Student: The target is a Helicobacter protein listed as "plasmid stabilization system".

Its sequence: MQISFSKHFSTSLNAILDYIAQHSPSNAESFHNELMAKIHALRSRPKAYRKNPQINQEDIRDLIYKGYVIPFAISKDCITILAIYKSNLWKPTTPKK

The starting minibinder: MTLEEVLDELPRRGLYAGPSYERIRERIERRYRRLSPRKRRRHERRARRILRSASRVPMPSSLYPYIKLLVGLERLIRER

Predicted structure:
């Protein structure tokens, strides 16, 4: 199972890393390394991840990491990383207790 | 190979960062100029290692090698 990265994902990741690195280069390094580890772990059970609700296709799933959504496509012997974007959760979470 | 030569080579090998890399590259160059000759050679060795590593596998981020260089340089500045 191979991992492929779309140009759109790469462009978006560069923007996110630039933003983080302006405040903390160490945090940008950690973000990149942790995200890559999560992406490579997709090879084990790619269909265990939830379907993307906006695309709603069986072969497209979401990886969630630190409030980012990373949709990926599952094909024959390849996982293609399609995008990365911030989850748009602008409303505050109401405490349940 | 100098730091400047490594920085020119990264875009050529498909390690080009997007629109934001210029700001990070400028920060690296400014801090590099403030180093002693001994620390410059140390950072140049690290930069060459990063270039070799990036050449062996595809990288999804063309900005990440510059971030690694910046982190390494900040550590060298703090050393006494």
């Amino acid at each position: 199972m191979q991992i492929s990265f779309s140009k759109h994902f790469s462009t978006s990741l560069n923007a996110i890393l630039d933003y983080i690195a302006q405040h903390s280069p160490s945090n940008a390094e950690s973000f990149h390394n942790e995200l890559m580890a999560k992406i490579h772990a997709l090879r084990s059970r790619p269909k265990a991840y939830r379907k993307n609700p906006q695309i709603n296709q069986e072969d497209i799933r979401d990886l969630i990491y630190k409030g980012y959504v990373i949709p990926f496509a599952i094909s024959k012997d390849c996982i293609t990383i399609l995008a990365i974007y911030k989850s748009n959760l602008w409303k505050p979470t109401t405490p349940k207790k | 190979m100098t730091l400047e030569e490594v920085l020119d080579e990264l875009p050529r090998r498909g390690l080009y960062a997007g629109p934001s890399y210029e700001r990070i590259r400028e920060r690296i160059e400014r801090r590099y100029r403030r180093l002693s000759p001994r620390k410059r050679r140390r950072h140049e060795r690290r930069a060459r290692r990063i270039l070799r590593s990036a050449s062996r596998v595809p990288m999804p981020s063309s900005l990440y090698p510059y971030i690694k260089l910046l982190v390494g340089l900040e550590r060298l500045i703090r050393e006494r």

Tutor: Every structure and binding change here is a computational prediction, not an experimental observation.

Student: The first step combines R23H and V71L. Binder R23, in helix 2, forms a salt bridge with target D18, and V71, in helix 4, rests on target P25. Is the pair predicted to be good or bad for binding?

Tutor: Very bad, so the starting design remains our reference for comparison. The variant has no reliable pose to read contacts from. Losing the salt bridge or crowding P25 could each contribute.

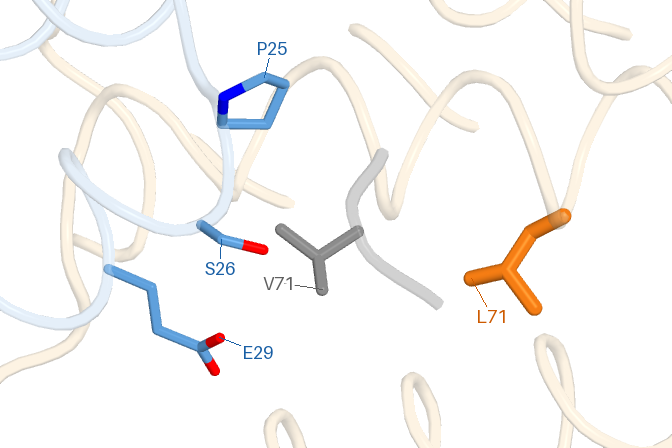
V71L near target P25, S26 and E29, overlaid on the earlier pose, with the old side chain gray, the new one orange and target residues blue. Each close-up shows one of several predicted models, with close polar atoms joined by dashes; the description keeps to bonds found in a majority of the models.

Student: Binder I24, in helix 2, only grazes target D18 and A21. In what direction, if any, would I24V move binding?

Tutor: Downward, by prediction, so the reference stands. Valine is just one carbon smaller, but the variant's placement is uncertain, and contacts cannot explain the loss.

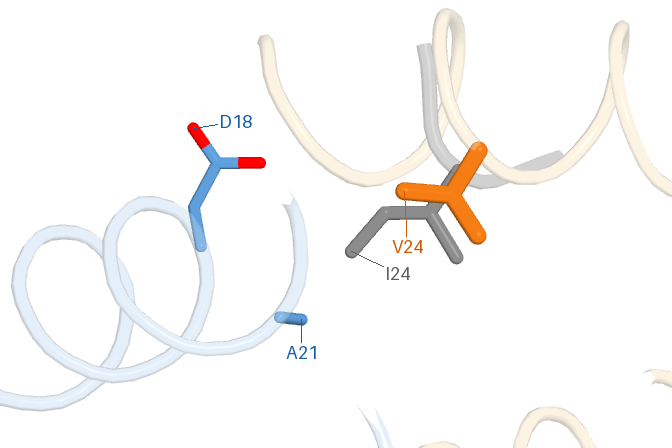
I24V overlaid on the earlier pose, beside target D18 and A21.

Student: V71A shortens the binder side chain lying against target P25. Does this variant gain or lose affinity compared with the reference?

Tutor: It gains a great deal of predicted affinity and becomes the reference. A71 touches both P25 and target E29, and binder R75 gains a salt bridge to E29, though binder S20 stops packing against target D18. The smaller side chain probably lets helix 4 settle closer.

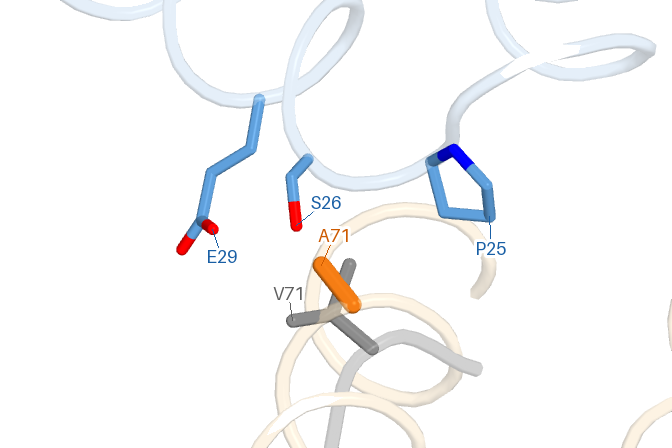
V71A with target P25, S26 and E29.

Student: Next come L63A and Y64M, in helix 4. L63 lies against target N14, L17 and D18, while Y64 contacts target E29 and H32 and hydrogen-bonds to N33. Good or bad for binding?

Tutor: Bad, the prediction says, and neither is kept. A63 retains only N14, including its backbone hydrogen bond. M64 reaches L17, E29 and H32 but lacks the bond to N33. Either loss could matter, despite new packing by binder I67 and K68.

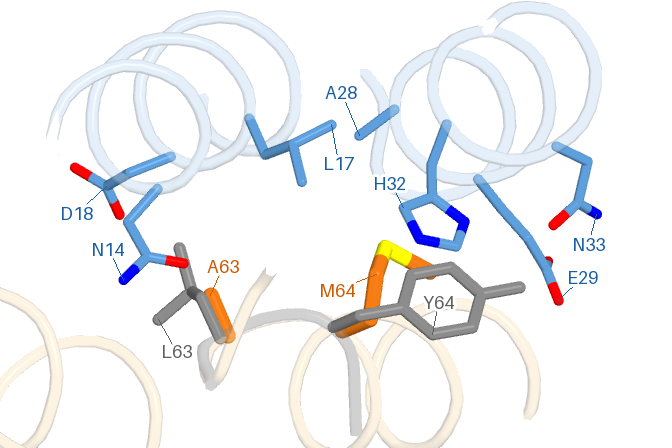
L63A and Y64M among target N14, L17, D18, E29, H32 and N33.

Student: Binder S62, in the loop before helix 4, hydrogen-bonds to target N14 through both backbone and side chain. Which way, if any, would S62E move binding when combined with the same L63A?

Tutor: Predicted binding moves downward, so the pair is dropped. E62 keeps only the backbone bond, and A63 again gives up target L17 and D18. Glutamate may also sit poorly near the acidic D18, but the two substitutions cannot be separated here.

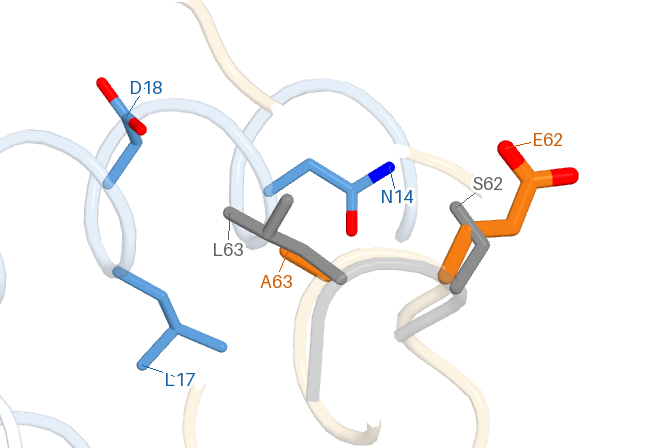
S62E and L63A beside target N14, L17 and D18.

Student: Binder M59, in that loop, has no lasting contact with the target. Does M59S gain or lose affinity?

Tutor: It gains predicted affinity and joins V71A in the reference. S59 hydrogen-bonds to target H32, and binder K68 picks up a salt bridge to target E29. A short hydroxyl side chain seems well placed to meet the histidine ring.

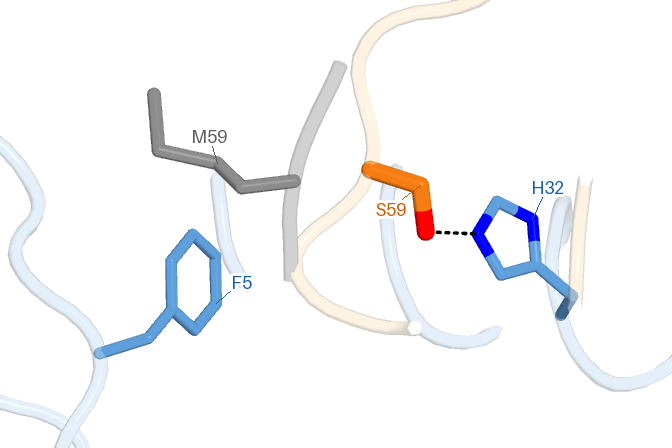
M59S with target F5 and H32.

Student: S62R and Y64R replace the serine bonded to target N14 and the tyrosine meeting target E29, H32 and N33. Good or bad?

Tutor: Very bad for predicted binding, and the reference is unchanged. R64 hydrogen-bonds to H32 and N33 but no longer lies against E29. Position 62 loses its side-chain bond to N14, and binder L63 loses its backbone bond there. Two long, charged side chains may unsettle this stretch.

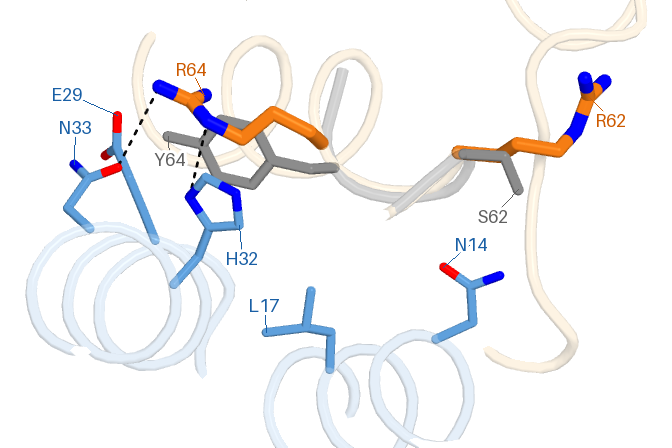
S62R and Y64R among target N14, L17, E29, H32 and N33.

Student: Binder I24 now rests against target A21 and Q22, while L63 covers target N14, L17 and D18. In what direction, if any, would I24V with L63A move binding?

Tutor: Upward, as computed, and both enter the reference. V24 shifts to target P25, and A63 keeps only N14. Binder Y21 gains packing on target D18 and A21, and Y64 on L17, while I67 leaves target E29. The tyrosines may be taking over surface that leucine vacates. Both substitutions appear in earlier losing steps, so their effect seems to depend on context, and neither earns the credit alone.

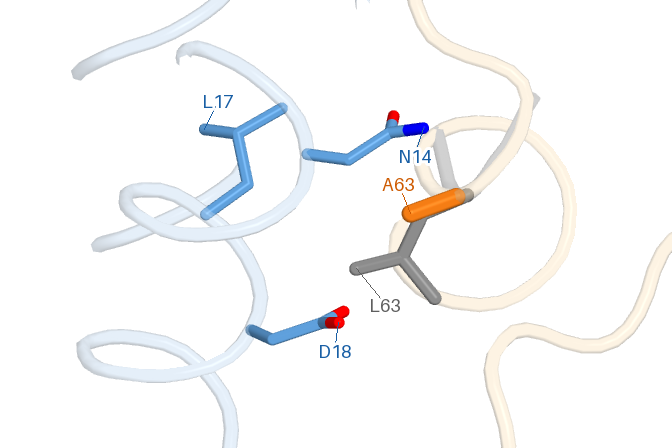
L63A beside target N14, L17 and D18.

Student: Binder Y64 now spans target L17, E29 and H32 and bonds to N33. Does the Y64T variant gain or lose affinity?

Tutor: It loses heavily in the prediction, so tyrosine stays. T64 touches and hydrogen-bonds to H32 alone. Binder S20 gains bonds to target D18, but Y21 loses its packing. Threonine is probably too short to cover what the ring covers.

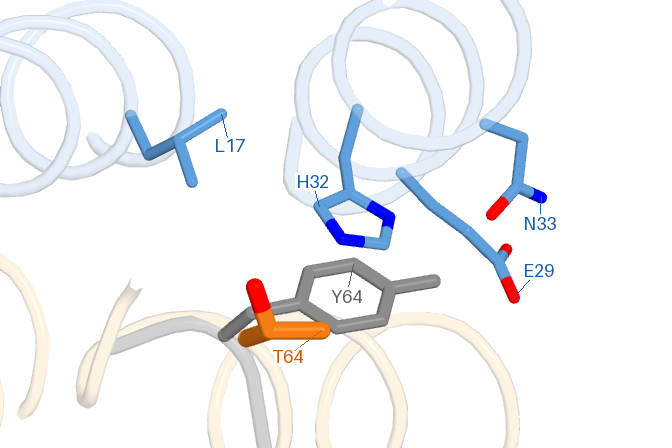
Y64T with target L17, E29, H32 and N33.

Student: Binder Y21, in a loop, hydrogen-bonds to target D18 and leans on D18 and A21. Binder I67, in helix 4, sits among target L17, A21, P25 and A28. Are Y21V and I67R together good or bad for binding?

Tutor: Very bad, by prediction, and both are discarded. No trustworthy pose emerges. Putting a charge into that nonpolar patch is a plausible cause, as is removing the tyrosine.

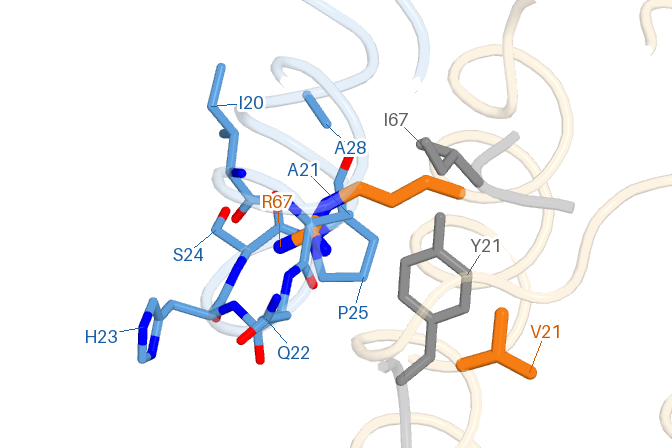
Y21V and I67R overlaid on the earlier pose, near target A21, Q22, P25 and A28.

Student: Binder A71 touches target P25 and E29. Where, if anywhere, would A71V move binding?

Tutor: Downward in the prediction, so alanine is retained. Valine touches the same residues, but binder Y64 loses target L17. This fits the idea that extra bulk here holds helix 4 away from its best seat.

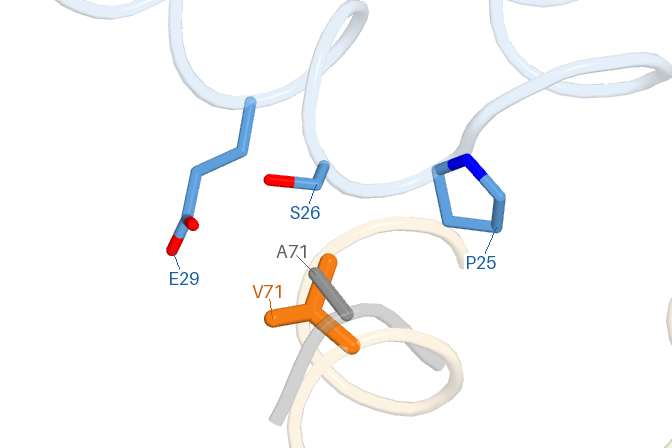
A71V with target P25, S26 and E29.

Student: S62L and A71I alter the serine bonded to target N14 and that same alanine on target P25 and E29. Is affinity gained or lost?

Tutor: Much predicted affinity is lost, and the reference holds. I71 keeps both neighbours, but binder L70 leaves P25 and the salt bridge from R75 to E29 breaks. L62 retains only its backbone bond. Bulk at 71 is again a suspect, though leucine may contribute.

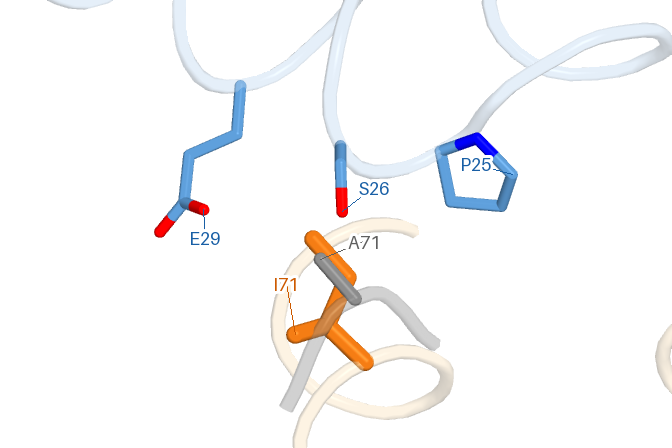
A71I beside target P25, S26 and E29.

Student: Now Y64M comes alone, replacing the ring that touches target L17, E29 and H32 and bonds to N33. Good or bad for binding?

Tutor: Very bad, as modelled, so it is not kept. Methionine preserves those packing partners but loses the N33 bond, and binder I67 trades target P25 for E29. The site apparently favors tyrosine's hydroxyl, its rigid ring, or both.

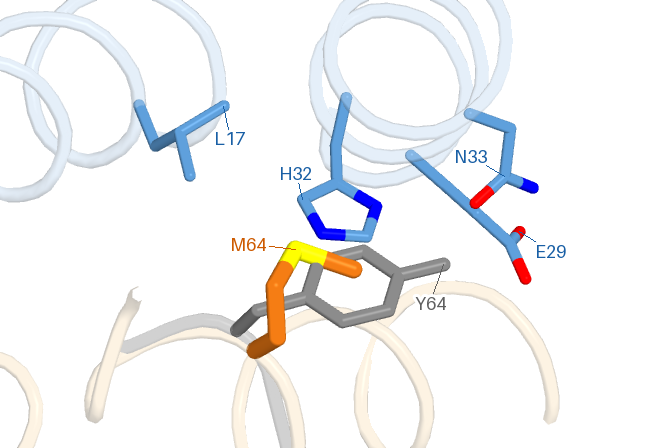
Y64M with target L17, E29, H32 and N33.

Student: Binder S61, in the loop, nestles against target L13 and hydrogen-bonds to N14. In what direction, if any, would S61N move binding?

Tutor: Sharply downward, by prediction, so serine stays. N61 keeps those contacts and adds packing on target N14 and L17, but binder A63 stops packing against N14, and Y64 against L17. The larger residue seems to displace its own neighbours.

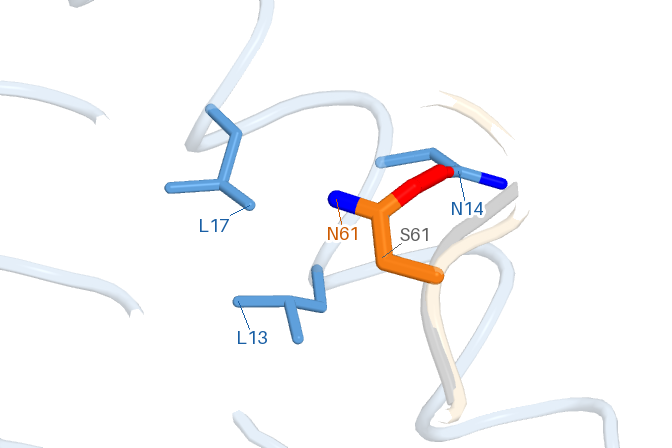
S61N among target L13, N14 and L17.

Student: Binder S62 bonds to target N14 through backbone and hydroxyl. Does S62V gain or lose affinity against the reference?

Tutor: Neither; predicted affinity is roughly conserved, and the reference keeps serine. V62 holds the backbone bond, while the hydroxyl bond and binder A63's packing on N14 disappear. The hydroxyl therefore looks dispensable, and its loss alone probably does not explain the earlier paired substitutions at 62.

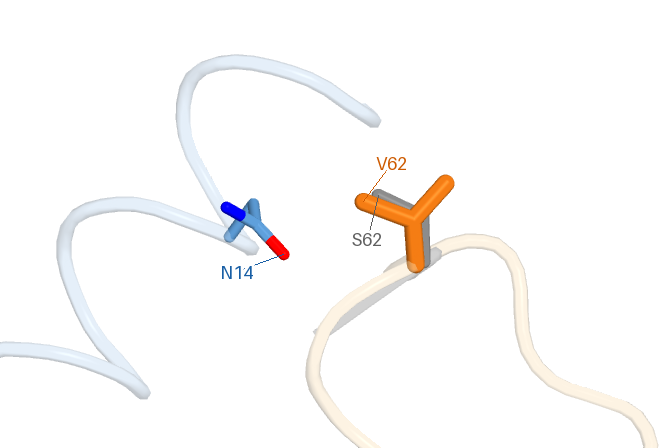
S62V beside target N14.

Student: Y21R replaces the binder tyrosine that bonds to target D18 and lies over D18 and A21. Good or bad for binding?

Tutor: Very bad in the prediction, so it is dropped. Arginine could in principle pair with D18, yet it finds no stable contact. Binder V24, Y64 and K68 also lose contacts, although R27 gains a bond to the backbone of target A21. The ring may help position the wider interface.

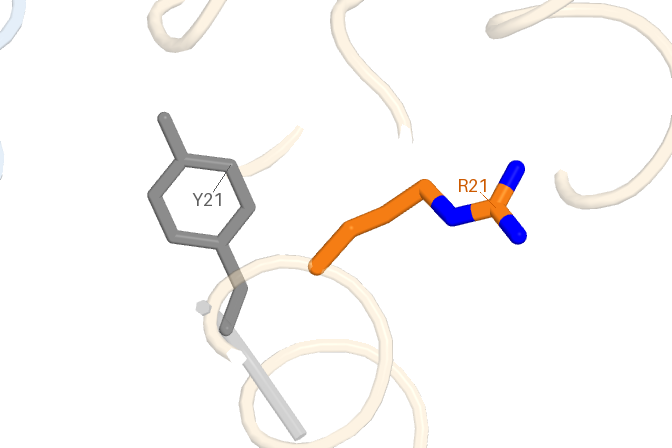
Y21R, with the old binder overlaid on the new pose.

Student: Binder S59 hydrogen-bonds to target H32. Which way, if any, would S59N move binding?

Tutor: Steeply downward, as computed, and serine remains. N59 merely brushes H32, while binder Y64 loses target L17 and I67 loses target P25. Asparagine can form hydrogen bonds, but its longer amide probably has unsuitable geometry here.

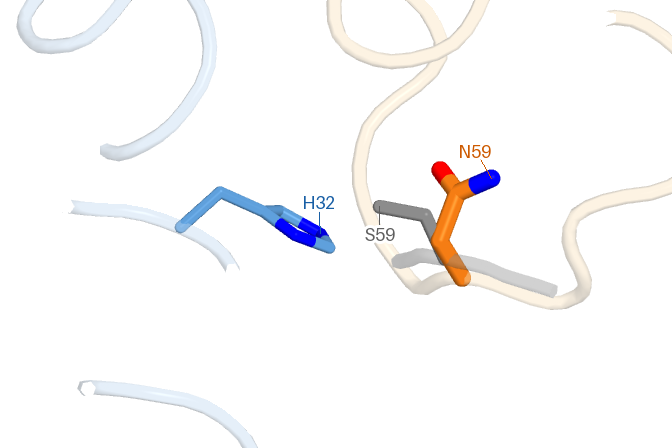
S59N beside target H32.

Student: Binder R27, in helix 2, scarcely reaches target H23, and S61 touches target L13 and bonds to N14. Does a variant with R27Q and S61M gain or lose affinity?

Tutor: It loses a great deal of predicted affinity, and neither is kept. Q27 has no steady partner. M61 lies against target L13, N14 and L17, but the hydrogen bonds from binder positions 61, 62 and 63 to N14 vanish, even as S20 gains bonds to target D18. Crowding by methionine is a likely cause, though R27Q cannot be excluded.

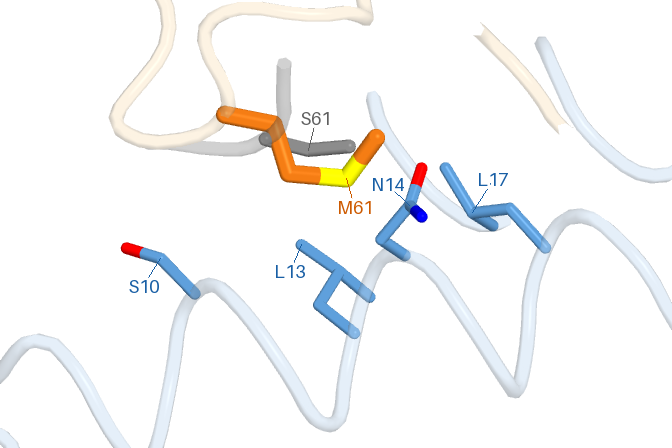
S61M among target S10, L13, N14 and L17.

Student: Which design is best overall?

Tutor: The one carrying I24V, M59S, L63A and V71A. It has a confidently modelled interface and is predicted to bind far better than the start.

Its sequence: MTLEEVLDELPRRGLYAGPSYERVRERIERRYRRLSPRKRRRHERRARRILRSASRVPSPSSAYPYIKLLAGLERLIRER

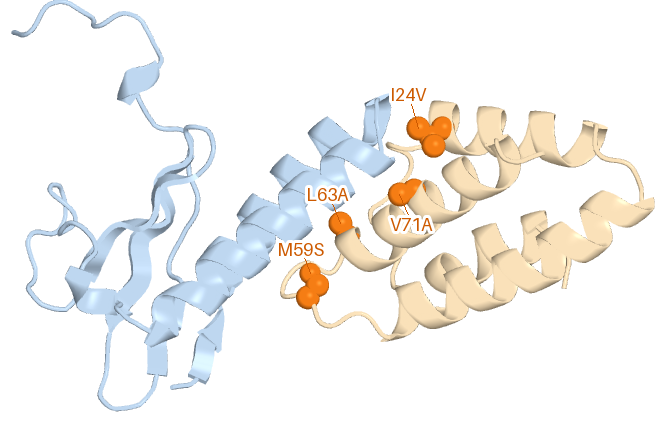
The whole final complex, with the target pale blue, the binder pale orange and side chains that differ from the start as orange spheres.

Student: What does this target want from a binder?

Tutor: The predictions favor a closely fitting loop, with serine at 59 for target H32, serine at 61 for target L13 and N14, and backbone bonds from 62 and 63 to N14. Position 62 accepts serine or valine. Binder P60 lies against target F5, F9 and M36, though no step tests it.

They also favor tyrosine at 64, spanning target L17, E29, H32 and N33, and tyrosine at 21, over target D18 and A21. Binder I67 covers a nonpolar patch, alanine suits 71 beside target P25, and binder K68 and R75 pair with target E29. Valine at 24 and alanine at 63 are supported only as a pair.

The predictions argue against enlarging 59, 61 or 71, replacing either tyrosine, or disturbing the backbone bonds to N14. A bigger side chain that touches more of the target can still lower predicted affinity when its neighbours lose their hold.